An antibody Fv against a Sphingobacteriaceae histidine phosphotransferase

The surface this Fv covers on its target, a histidine phosphotransferase from Sphingobacteriaceae, is mostly helical, with a short polar loop and a mix of acidic and hydrophobic side chains. Every structure and outcome here is computed; none comes from measurement.

Target sequence, possibly a single domain: MREKDVTIDLSYLQDLASDNKDFMVEMIDVFLLQTPNYLAVLEEGVVSKNFKTIADASHKIKPTLTFMGVASAKETITEMESWARKEENYEGILNDFNSLKEVFKTIYVKLEEKKSEFLAND

Starting Fv: VH: QVQLVQSGAEVKKPGASVKVSCKASGYTFTDNQIHWVRQAPGQGLEWMGRIRPSNGDTKYAPRLQDRVTMTRDTSTSTVYMELSSLRSEDTAVYYCARIEYSKTRGRPVSDYWGQGTTVTVSS VL: DVVMTQSPLSLPVTLGQPASISCKSSQSDDSELVNRLLNWFQQRPGQSPRRLIYKLSSRASGVPDRFSGSGSGTDFTLKISRVEAEDVGVYYCMQSLIGMLTFGQGTRLEIK

Predicted structure:
Amino acid sequence: MREKDVTIDLSYLQDLASDNKDFMVEMIDVFLLQTPNYLAVLEEGVVSKNFKTIADASHKIKPTLTFMGVASAKETITEMESWARKEENYEGILNDFNSLKEVFKTIYVKLEEKKSEFLAND
Amino acid sequence: QVQLVQSGAEVKKPGASVKVSCKASGYTFTDNQIHWVRQAPGQGLEWMGRIRPSNGDTKYAPRLQDRVTMTRDTSTSTVYMELSSLRSEDTAVYYCARIEYSKTRGRPVSDYWGQGTTVTVSS
Amino acid sequence: DVVMTQSPLSLPVTLGQPASISCKSSQSDDSELVNRLLNWFQQRPGQSPRRLIYKLSSRASGVPDRFSGSGSGTDFTLKISRVEAEDVGVYYCMQSLIGMLTFGQGTRLEIK
Repeated sequence: MREKDVTIDLSYLQDLASDNKDFMVEMIDVFLLQTPNYLAVLEEGVVSKNFKTIADASHKIKPTLTFMGVASAKETITEMESWARKEENYEGILNDFNSLKEVFKTIYVKLEEKKSEFLAND
Repeated sequence: QVQLVQSGAEVKKPGASVKVSCKASGYTFTDNQIHWVRQAPGQGLEWMGRIRPSNGDTKYAPRLQDRVTMTRDTSTSTVYMELSSLRSEDTAVYYCARIEYSKTRGRPVSDYWGQGTTVTVSS
Repeated sequence: DVVMTQSPLSLPVTLGQPASISCKSSQSDDSELVNRLLNWFQQRPGQSPRRLIYKLSSRASGVPDRFSGSGSGTDFTLKISRVEAEDVGVYYCMQSLIGMLTFGQGTRLEIK
């Protein structure tokens, strides 16, 4: 997955929030605050080859990607969780994790831009 | 202040259609979504769908999507809900509602509901 | 599809006593994002519904402080610290998920 191919579709979040921009900003802030912590735990699991940690951290990241409409990253994290639950394919998990680290950098930038747009339109 | 005023009660036969109106006032009509929620006698609340007045975009409950149509008229600040192929189980009070999300900086949120429109489907 | 399950469905309460209503979501995610989508509504006899609680635990405008909401994961609770006669009605939890609003089946609160 290439970094510039990341798309963010906030239409799901907009529907949940009934187009309330302040609520949407709050939900983006929760993502920006919590997701790096989950990603750090996932990294610890990958480095230590701890499948349970990988599975649990992947599970916590998955719904946040749904809310922010990042379908490709959601597919990747779902695959990692599945392999980790089966305790198999560590190399696949490692490759997916390395790809996701770069993808999340792009996700954070794009979400900060969207948040700024919502705040400016007040 | 903010008001949602609905059209009057309807009595319909099975197989007919009904179109209920909801006129909004006291706020900028295009700023918020309008939801439709119905309640059959003695039963709970059922979400039917919502419309975004700014562009007419809609989302419907899957159970109803083949029979429900929501539209709006921005010149009159009015939304419409039309339910076709009526059945006796469609007998209900139909509500329009604006569910507000306020700013998080300490201001409490309010929601606004129409008075309800009773639709009775009987042969 | 998400299902919201309330208990009890009927709740007789003595005036001045506390009341507690449970709501469980079939949605298995317990993230803070999902919890912020939880609302409680009240419907007094003969009236349109009104929102009591939004974002899990925040009271809507004009709602007395005897109402509180809490919960985490899939389990949520509405509490009334001291039931008053005006609290008679039906209470619904609602979660906004999957682009839909999903209501619980309702809890009828009555004074015994």

Numbering is sequential along each chain. Binder residues are labelled VH or VL, and unlabelled residues are the target's. Each trial mutates the reference, the best design so far, and is compared with it.

Trial 1. What does VH p.Gln33Tyr / VL p.Gly99Ile do to the starting design? Result: Predicted binding is greatly improved, and this becomes the reference. At VH 33, in CDR-H1, glutamine lies against target Ser18 and Asp19, hydrogen-bonding to the latter. Tyrosine covers both plus Asp15, and bonds to Asp15 instead. In CDR-L3, VL Ile99 rests on Tyr12 and Asp15, where glycine hardly reaches the target. The added packing may outweigh the salt bridges to Asp15 lost by VH Arg52 and VH Lys59, though neither mutation is tested alone.

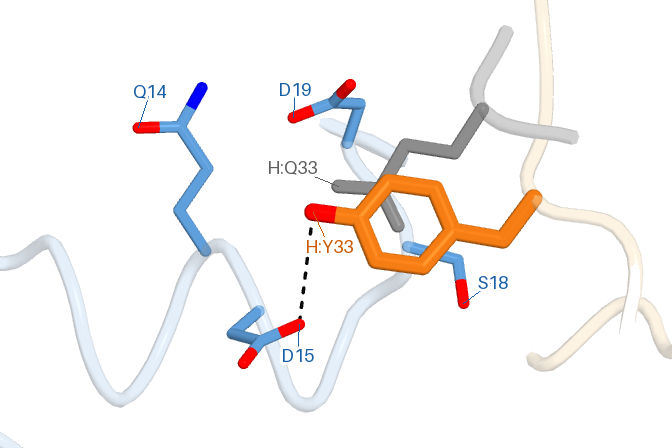
VH p.Gln33Tyr beside Gln14, Asp15, Ser18 and Asp19, with the old side chain gray, the new one orange and target residues blue. Dashes in these pictures mark polar contacts in a single prediction; the text counts only contacts that most of the models share.

Trial 2. How does VH p.Tyr33Gln / VH p.Lys103Asp / VL p.Ile99Gly compare? Result: It scores below the reference. The two reversions surrender packing against Tyr12, Asp15 and Asp19. In CDR-H3, VH Asp103 only grazes Asp22, and VH positions 102 to 104 lose their hydrogen bonds to Asn20. Either loss could contribute.

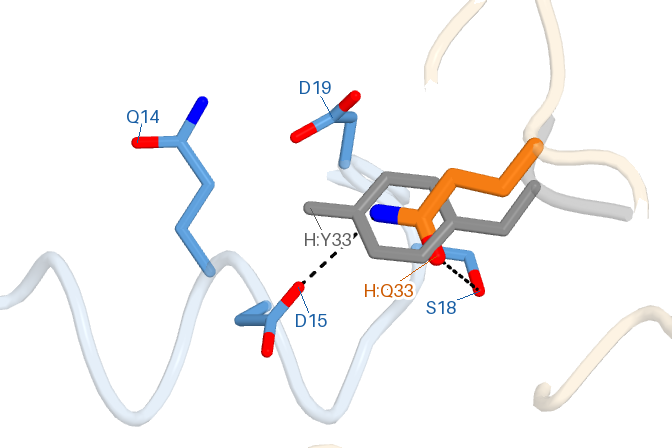
VH p.Tyr33Gln beside target Gln14, Asp15, Ser18 and Asp19.

Trial 3. What follows from VL p.Asp30Leu / VL p.Glu32Trp in CDR-L1? Result: Predicted affinity is lower. Leucine reaches Pro63, and tryptophan extends glutamate's contact with Gln34 to Val30, Tyr38 and Thr64. However, VL Asp29 leaves Pro63, VL Leu33 leaves Val30, and VL Val34 leaves Phe67. The bulky newcomers seem to gain contacts at their neighbours' expense.

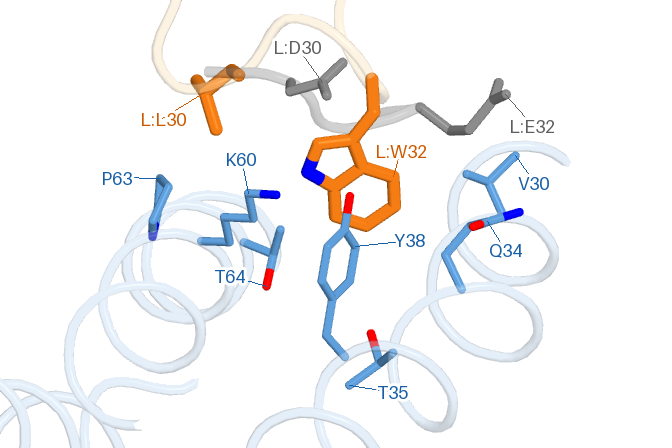
VL p.Asp30Leu / VL p.Glu32Trp among target Val30, Gln34, Tyr38, Pro63 and Thr64.

Trial 4. Where does VH p.Lys103Asp / VL p.Arg36Leu / VL p.Ile99Gly stand? Result: Predicted binding is essentially unchanged, and the reference stays. The Asn20 bonds and isoleucine packing disappear, as in trial 2. VL Leu36 keeps arginine's contact with Met27 and trades Val30 for Phe23. Meanwhile, VH Tyr33 gains hydrogen bonds to Gln14 and Ser18, and VH His35 bonds to Ser18. The retained tyrosine, the hydrophobic leucine or both may offset the losses.

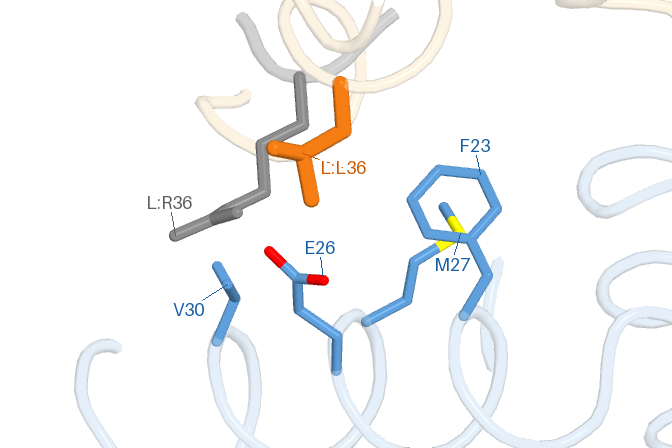
VL p.Arg36Leu with target Phe23, Glu26, Met27 and Val30.

Trial 5. What is the effect of VH p.Arg52Asn / VH p.Ser54Val / VL p.Asp29Glu? Result: Predicted binding is sharply reduced. In CDR-H2, the short, neutral asparagine loses arginine's salt bridge to Asp19, and valine finds no lasting contact. VH Tyr101 also slips off Ser18, while VL Glu29 meets Pro63 as aspartate does. The missing salt bridge is a plausible cause, though it is not isolated.

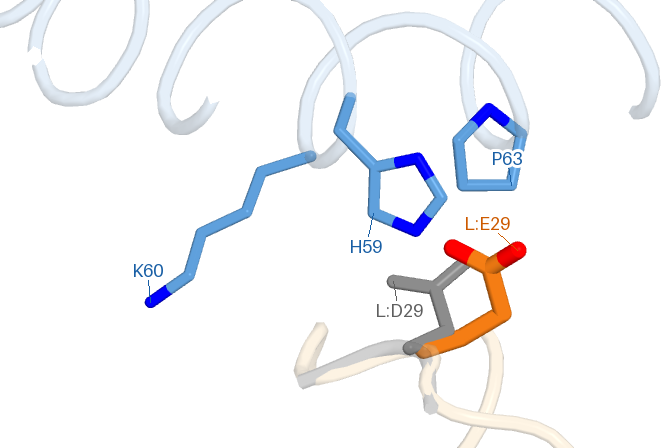
VL p.Asp29Glu near target His59, Lys60 and Pro63.

Trial 6. How does VL p.Asp30Thr / VL p.Ser31Lys / VL p.Ser96Thr fare? Result: By the model, it is far less likely to bind. The original residues only brush the target, the CDR-L1 pair around Tyr38, Lys60 and Thr64, and VL Ser96 at Leu16. The variant cannot be placed reliably, so contacts do not explain the drop.

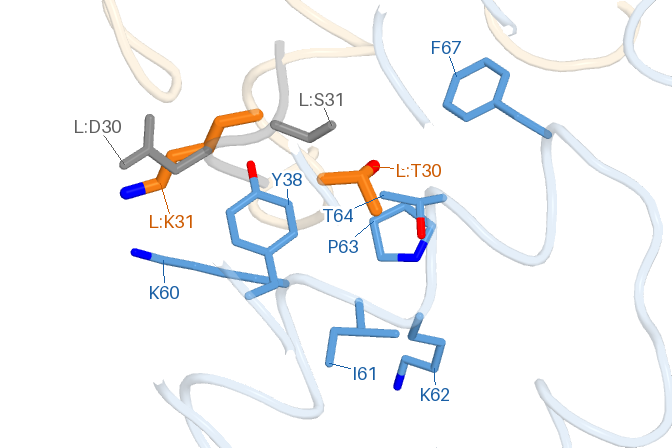
VL p.Asp30Thr / VL p.Ser31Lys laid onto the reference's pose, near target Tyr38, Lys60, Pro63 and Thr64.

Trial 7. What happens with VH p.Asn32Ser / VH p.Arg50Gly / VL p.Leu37Ile? Result: The variant scores far below the reference. In the reference, VH Arg50 pairs with Asp15, VL Leu37 sits against Phe23 and Phe67, and VH Asn32 skims Ser18. Removing the charge or reshaping the hydrophobic side chain could be costly, but the variant's position on the target is too uncertain to tell.

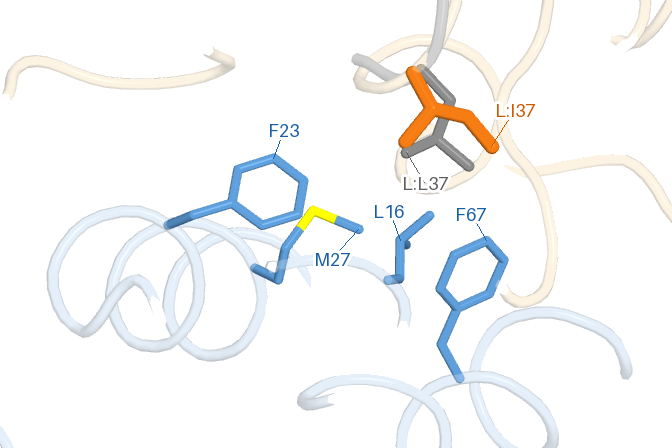
VL p.Leu37Ile with target Leu16, Phe23, Met27 and Phe67.

Trial 8. What comes of VH p.Asn32His / VH p.Tyr33Gln / VL p.Ile99Pro? Result: It is inferior by the score. Neither histidine nor proline holds a steady contact, so the isoleucine's packing on Tyr12 and Asp15 goes unreplaced. Glutamine touches Ser18 and bonds to Asp19 but lacks tyrosine's hold on Asp15. Salt bridges regained elsewhere apparently do not make up the difference.

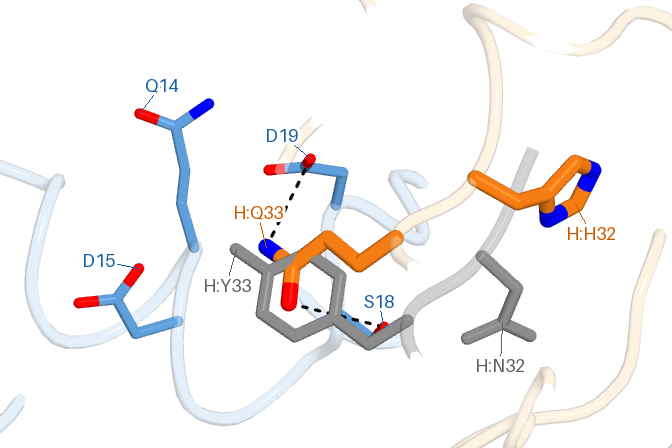
VH p.Asn32His / VH p.Tyr33Gln beside target Gln14, Asp15, Ser18 and Asp19.

Trial 9. How does the design respond to VH p.Ser102Thr / VL p.Lys55Asn? Result: Predicted binding is reduced. VH Ser102 bonds to Asn20 through backbone, nestles against Asp22 and Phe23, and hydrogen-bonds to Glu26. Threonine keeps only Asp22, perhaps because its extra methyl fits poorly. In CDR-L2, asparagine replaces lysine's Glu26 salt bridge with a hydrogen bond and loses Phe23. Either mutation could be responsible.

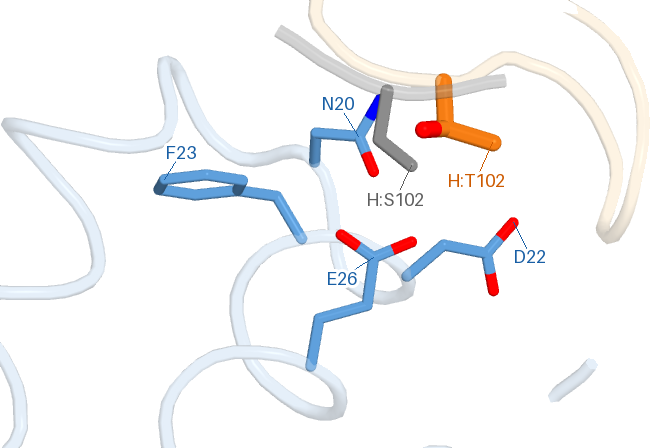
VH p.Ser102Thr with target Asn20, Asp22, Phe23 and Glu26.

Trial 10. What does VH p.Glu100Asp / VH p.Tyr101Phe / VL p.Ile98Asn do? Result: Predicted affinity is higher, and all three mutations enter the reference. VH 100 has no steady contact either way, phenylalanine keeps Ser18 and Phe23 but loses Ala17, and VL 98 retains its backbone bond to Tyr12. The benefit may be indirect, since VL Asp30 gains a backbone bond to Lys60 and VL Ile99 now reaches Leu16.

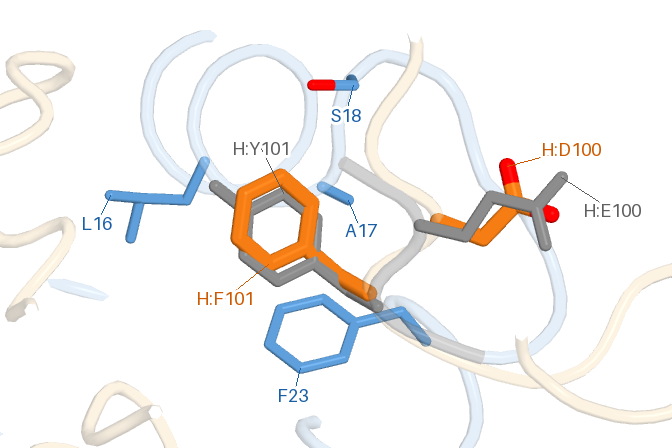
VH p.Glu100Asp / VH p.Tyr101Phe near target Leu16, Ala17, Ser18 and Phe23.

Trial 11. Where does VH p.Ser102Arg / VL p.Ile99Arg stand? Result: It is far inferior by the score. VL Arg99 still lies on Tyr12 and Asp15, losing Leu16 but adding hydrogen bonds to Ser11 and a salt bridge to Asp15. VH Arg102, however, only skims Asn20, Asp22 and Glu26. VH Lys103 and VH Thr104 release Asn20, and VH Arg52 comes near the like-charged Lys21. Disruption of CDR-H3 probably outweighs the new bonds.

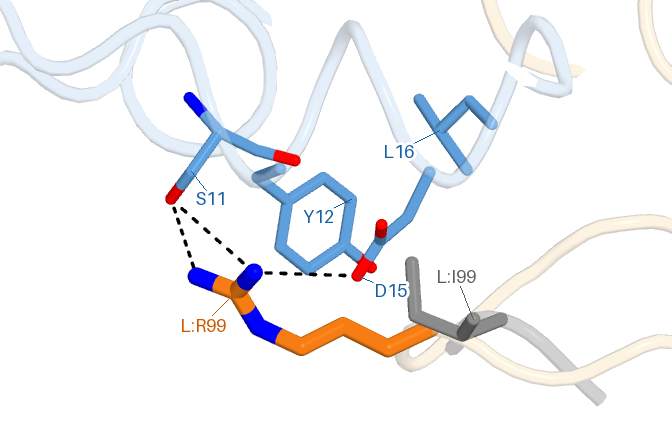
VL p.Ile99Arg with target Ser11, Tyr12, Asp15 and Leu16.

Trial 12. What follows from VH p.Asp31Trp / VH p.Ser102Phe? Result: Predicted affinity is much lower. Tryptophan, like the aspartate it replaces, hardly meets the target. Phenylalanine touches Phe23 but loses serine's hydrogen bonds, while VL Leu37 and VL Lys55 both come away from Phe23. The ring may crowd a site suited to a small polar residue.

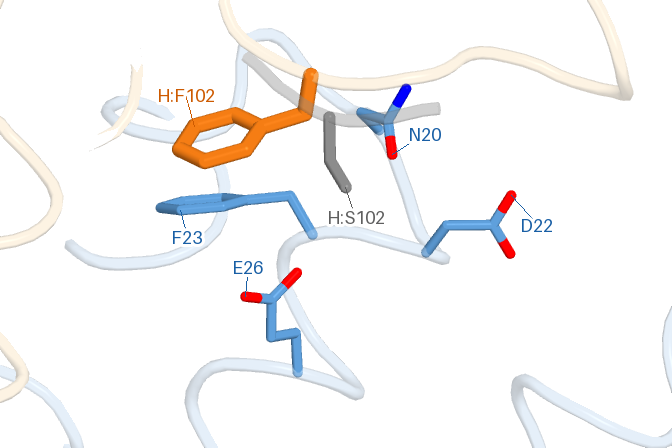
VH p.Ser102Phe with target Asn20, Asp22, Phe23 and Glu26.

Trial 13. How does VH p.Ile34Leu / VH p.Phe101Tyr / VL p.Val34Ile compare? Result: It scores above the reference and replaces it. The restored tyrosine regains Ala17, VL Ile34 keeps valine's contact with Phe67 using a larger hydrophobic group, and VL Asp29 gains a hydrogen bond to His59. VH 34 has no lasting target contact either way. Closer packing may help, but tyrosine cannot take the credit on this evidence, since trial 10 improves while removing it.

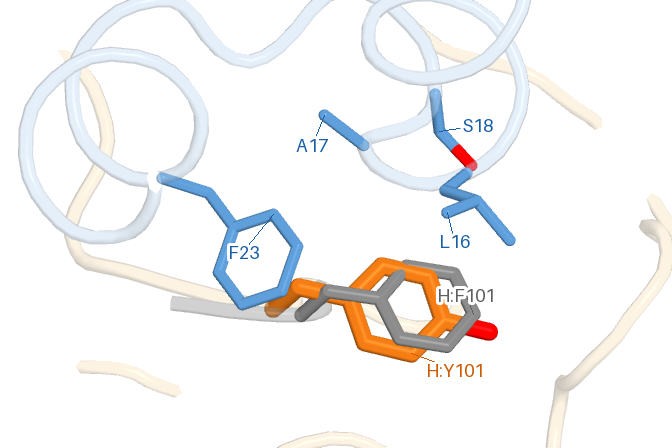
VH p.Phe101Tyr near target Leu16, Ala17, Ser18 and Phe23.

Trial 14. What is the effect of VH p.Asn32Ser / VL p.Asp30Lys / VL p.Asn98Tyr? Result: Predicted binding is greatly reduced. Reversing the charge at VL 30 removes both a salt bridge and a backbone bond to Lys60, plausibly through repulsion. VL Tyr98 preserves the backbone bond to Tyr12. VH Ser32 loses asparagine's faint touch on Ser18, while VH Tyr33 leaves Asp19 and VH Tyr101 leaves Ser18. A new salt bridge from VH Arg105 to Asp22 appears insufficient to compensate.

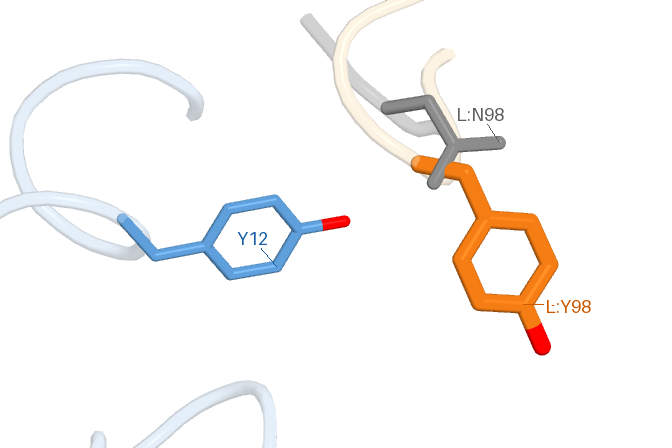
VL p.Asn98Tyr beside target Tyr12.

The best design is that of trial 13, carrying VH p.Gln33Tyr / VH p.Ile34Leu / VH p.Glu100Asp / VL p.Val34Ile / VL p.Ile98Asn / VL p.Gly99Ile. It scores far above the start, and its interface is predicted with moderate confidence.

Final Fv: VH: QVQLVQSGAEVKKPGASVKVSCKASGYTFTDNYLHWVRQAPGQGLEWMGRIRPSNGDTKYAPRLQDRVTMTRDTSTSTVYMELSSLRSEDTAVYYCARIDYSKTRGRPVSDYWGQGTTVTVSS VL: DVVMTQSPLSLPVTLGQPASISCKSSQSDDSELINRLLNWFQQRPGQSPRRLIYKLSSRASGVPDRFSGSGSGTDFTLKISRVEAEDVGVYYCMQSLNIMLTFGQGTRLEIK

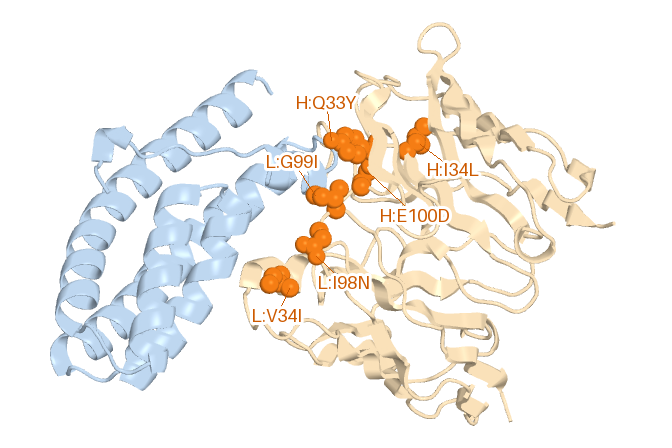
The whole final complex, with the target pale blue, the binder pale orange and side chains that differ from the start as orange spheres.

What does this target want from a binder? Because mutations come in groups, each preference is an inference. Along target Tyr12 to Asp19, the predictions favor aromatic rings at VH 33 and VH 101, hydrophobic isoleucine at VL 99, and arginines at VH 50 and VH 52 to pair with Asp15 and Asp19. They favor a small serine at VH 102, with CDR-H3 hydrogen-bonded to Asn20. Aliphatic side chains at VL 33, VL 34 and VL 37 suit the patch formed by Phe23, Met27, Val30 and Phe67, flanked by VL Lys55 opposite Glu26 and VL Asp30 opposite Lys60.

The predictions weigh against enlarging VH 102, removing or reversing those paired charges, and adding CDR-L1 bulk that displaces its neighbours. On this surface, a new contact has to be judged against the contacts it disturbs.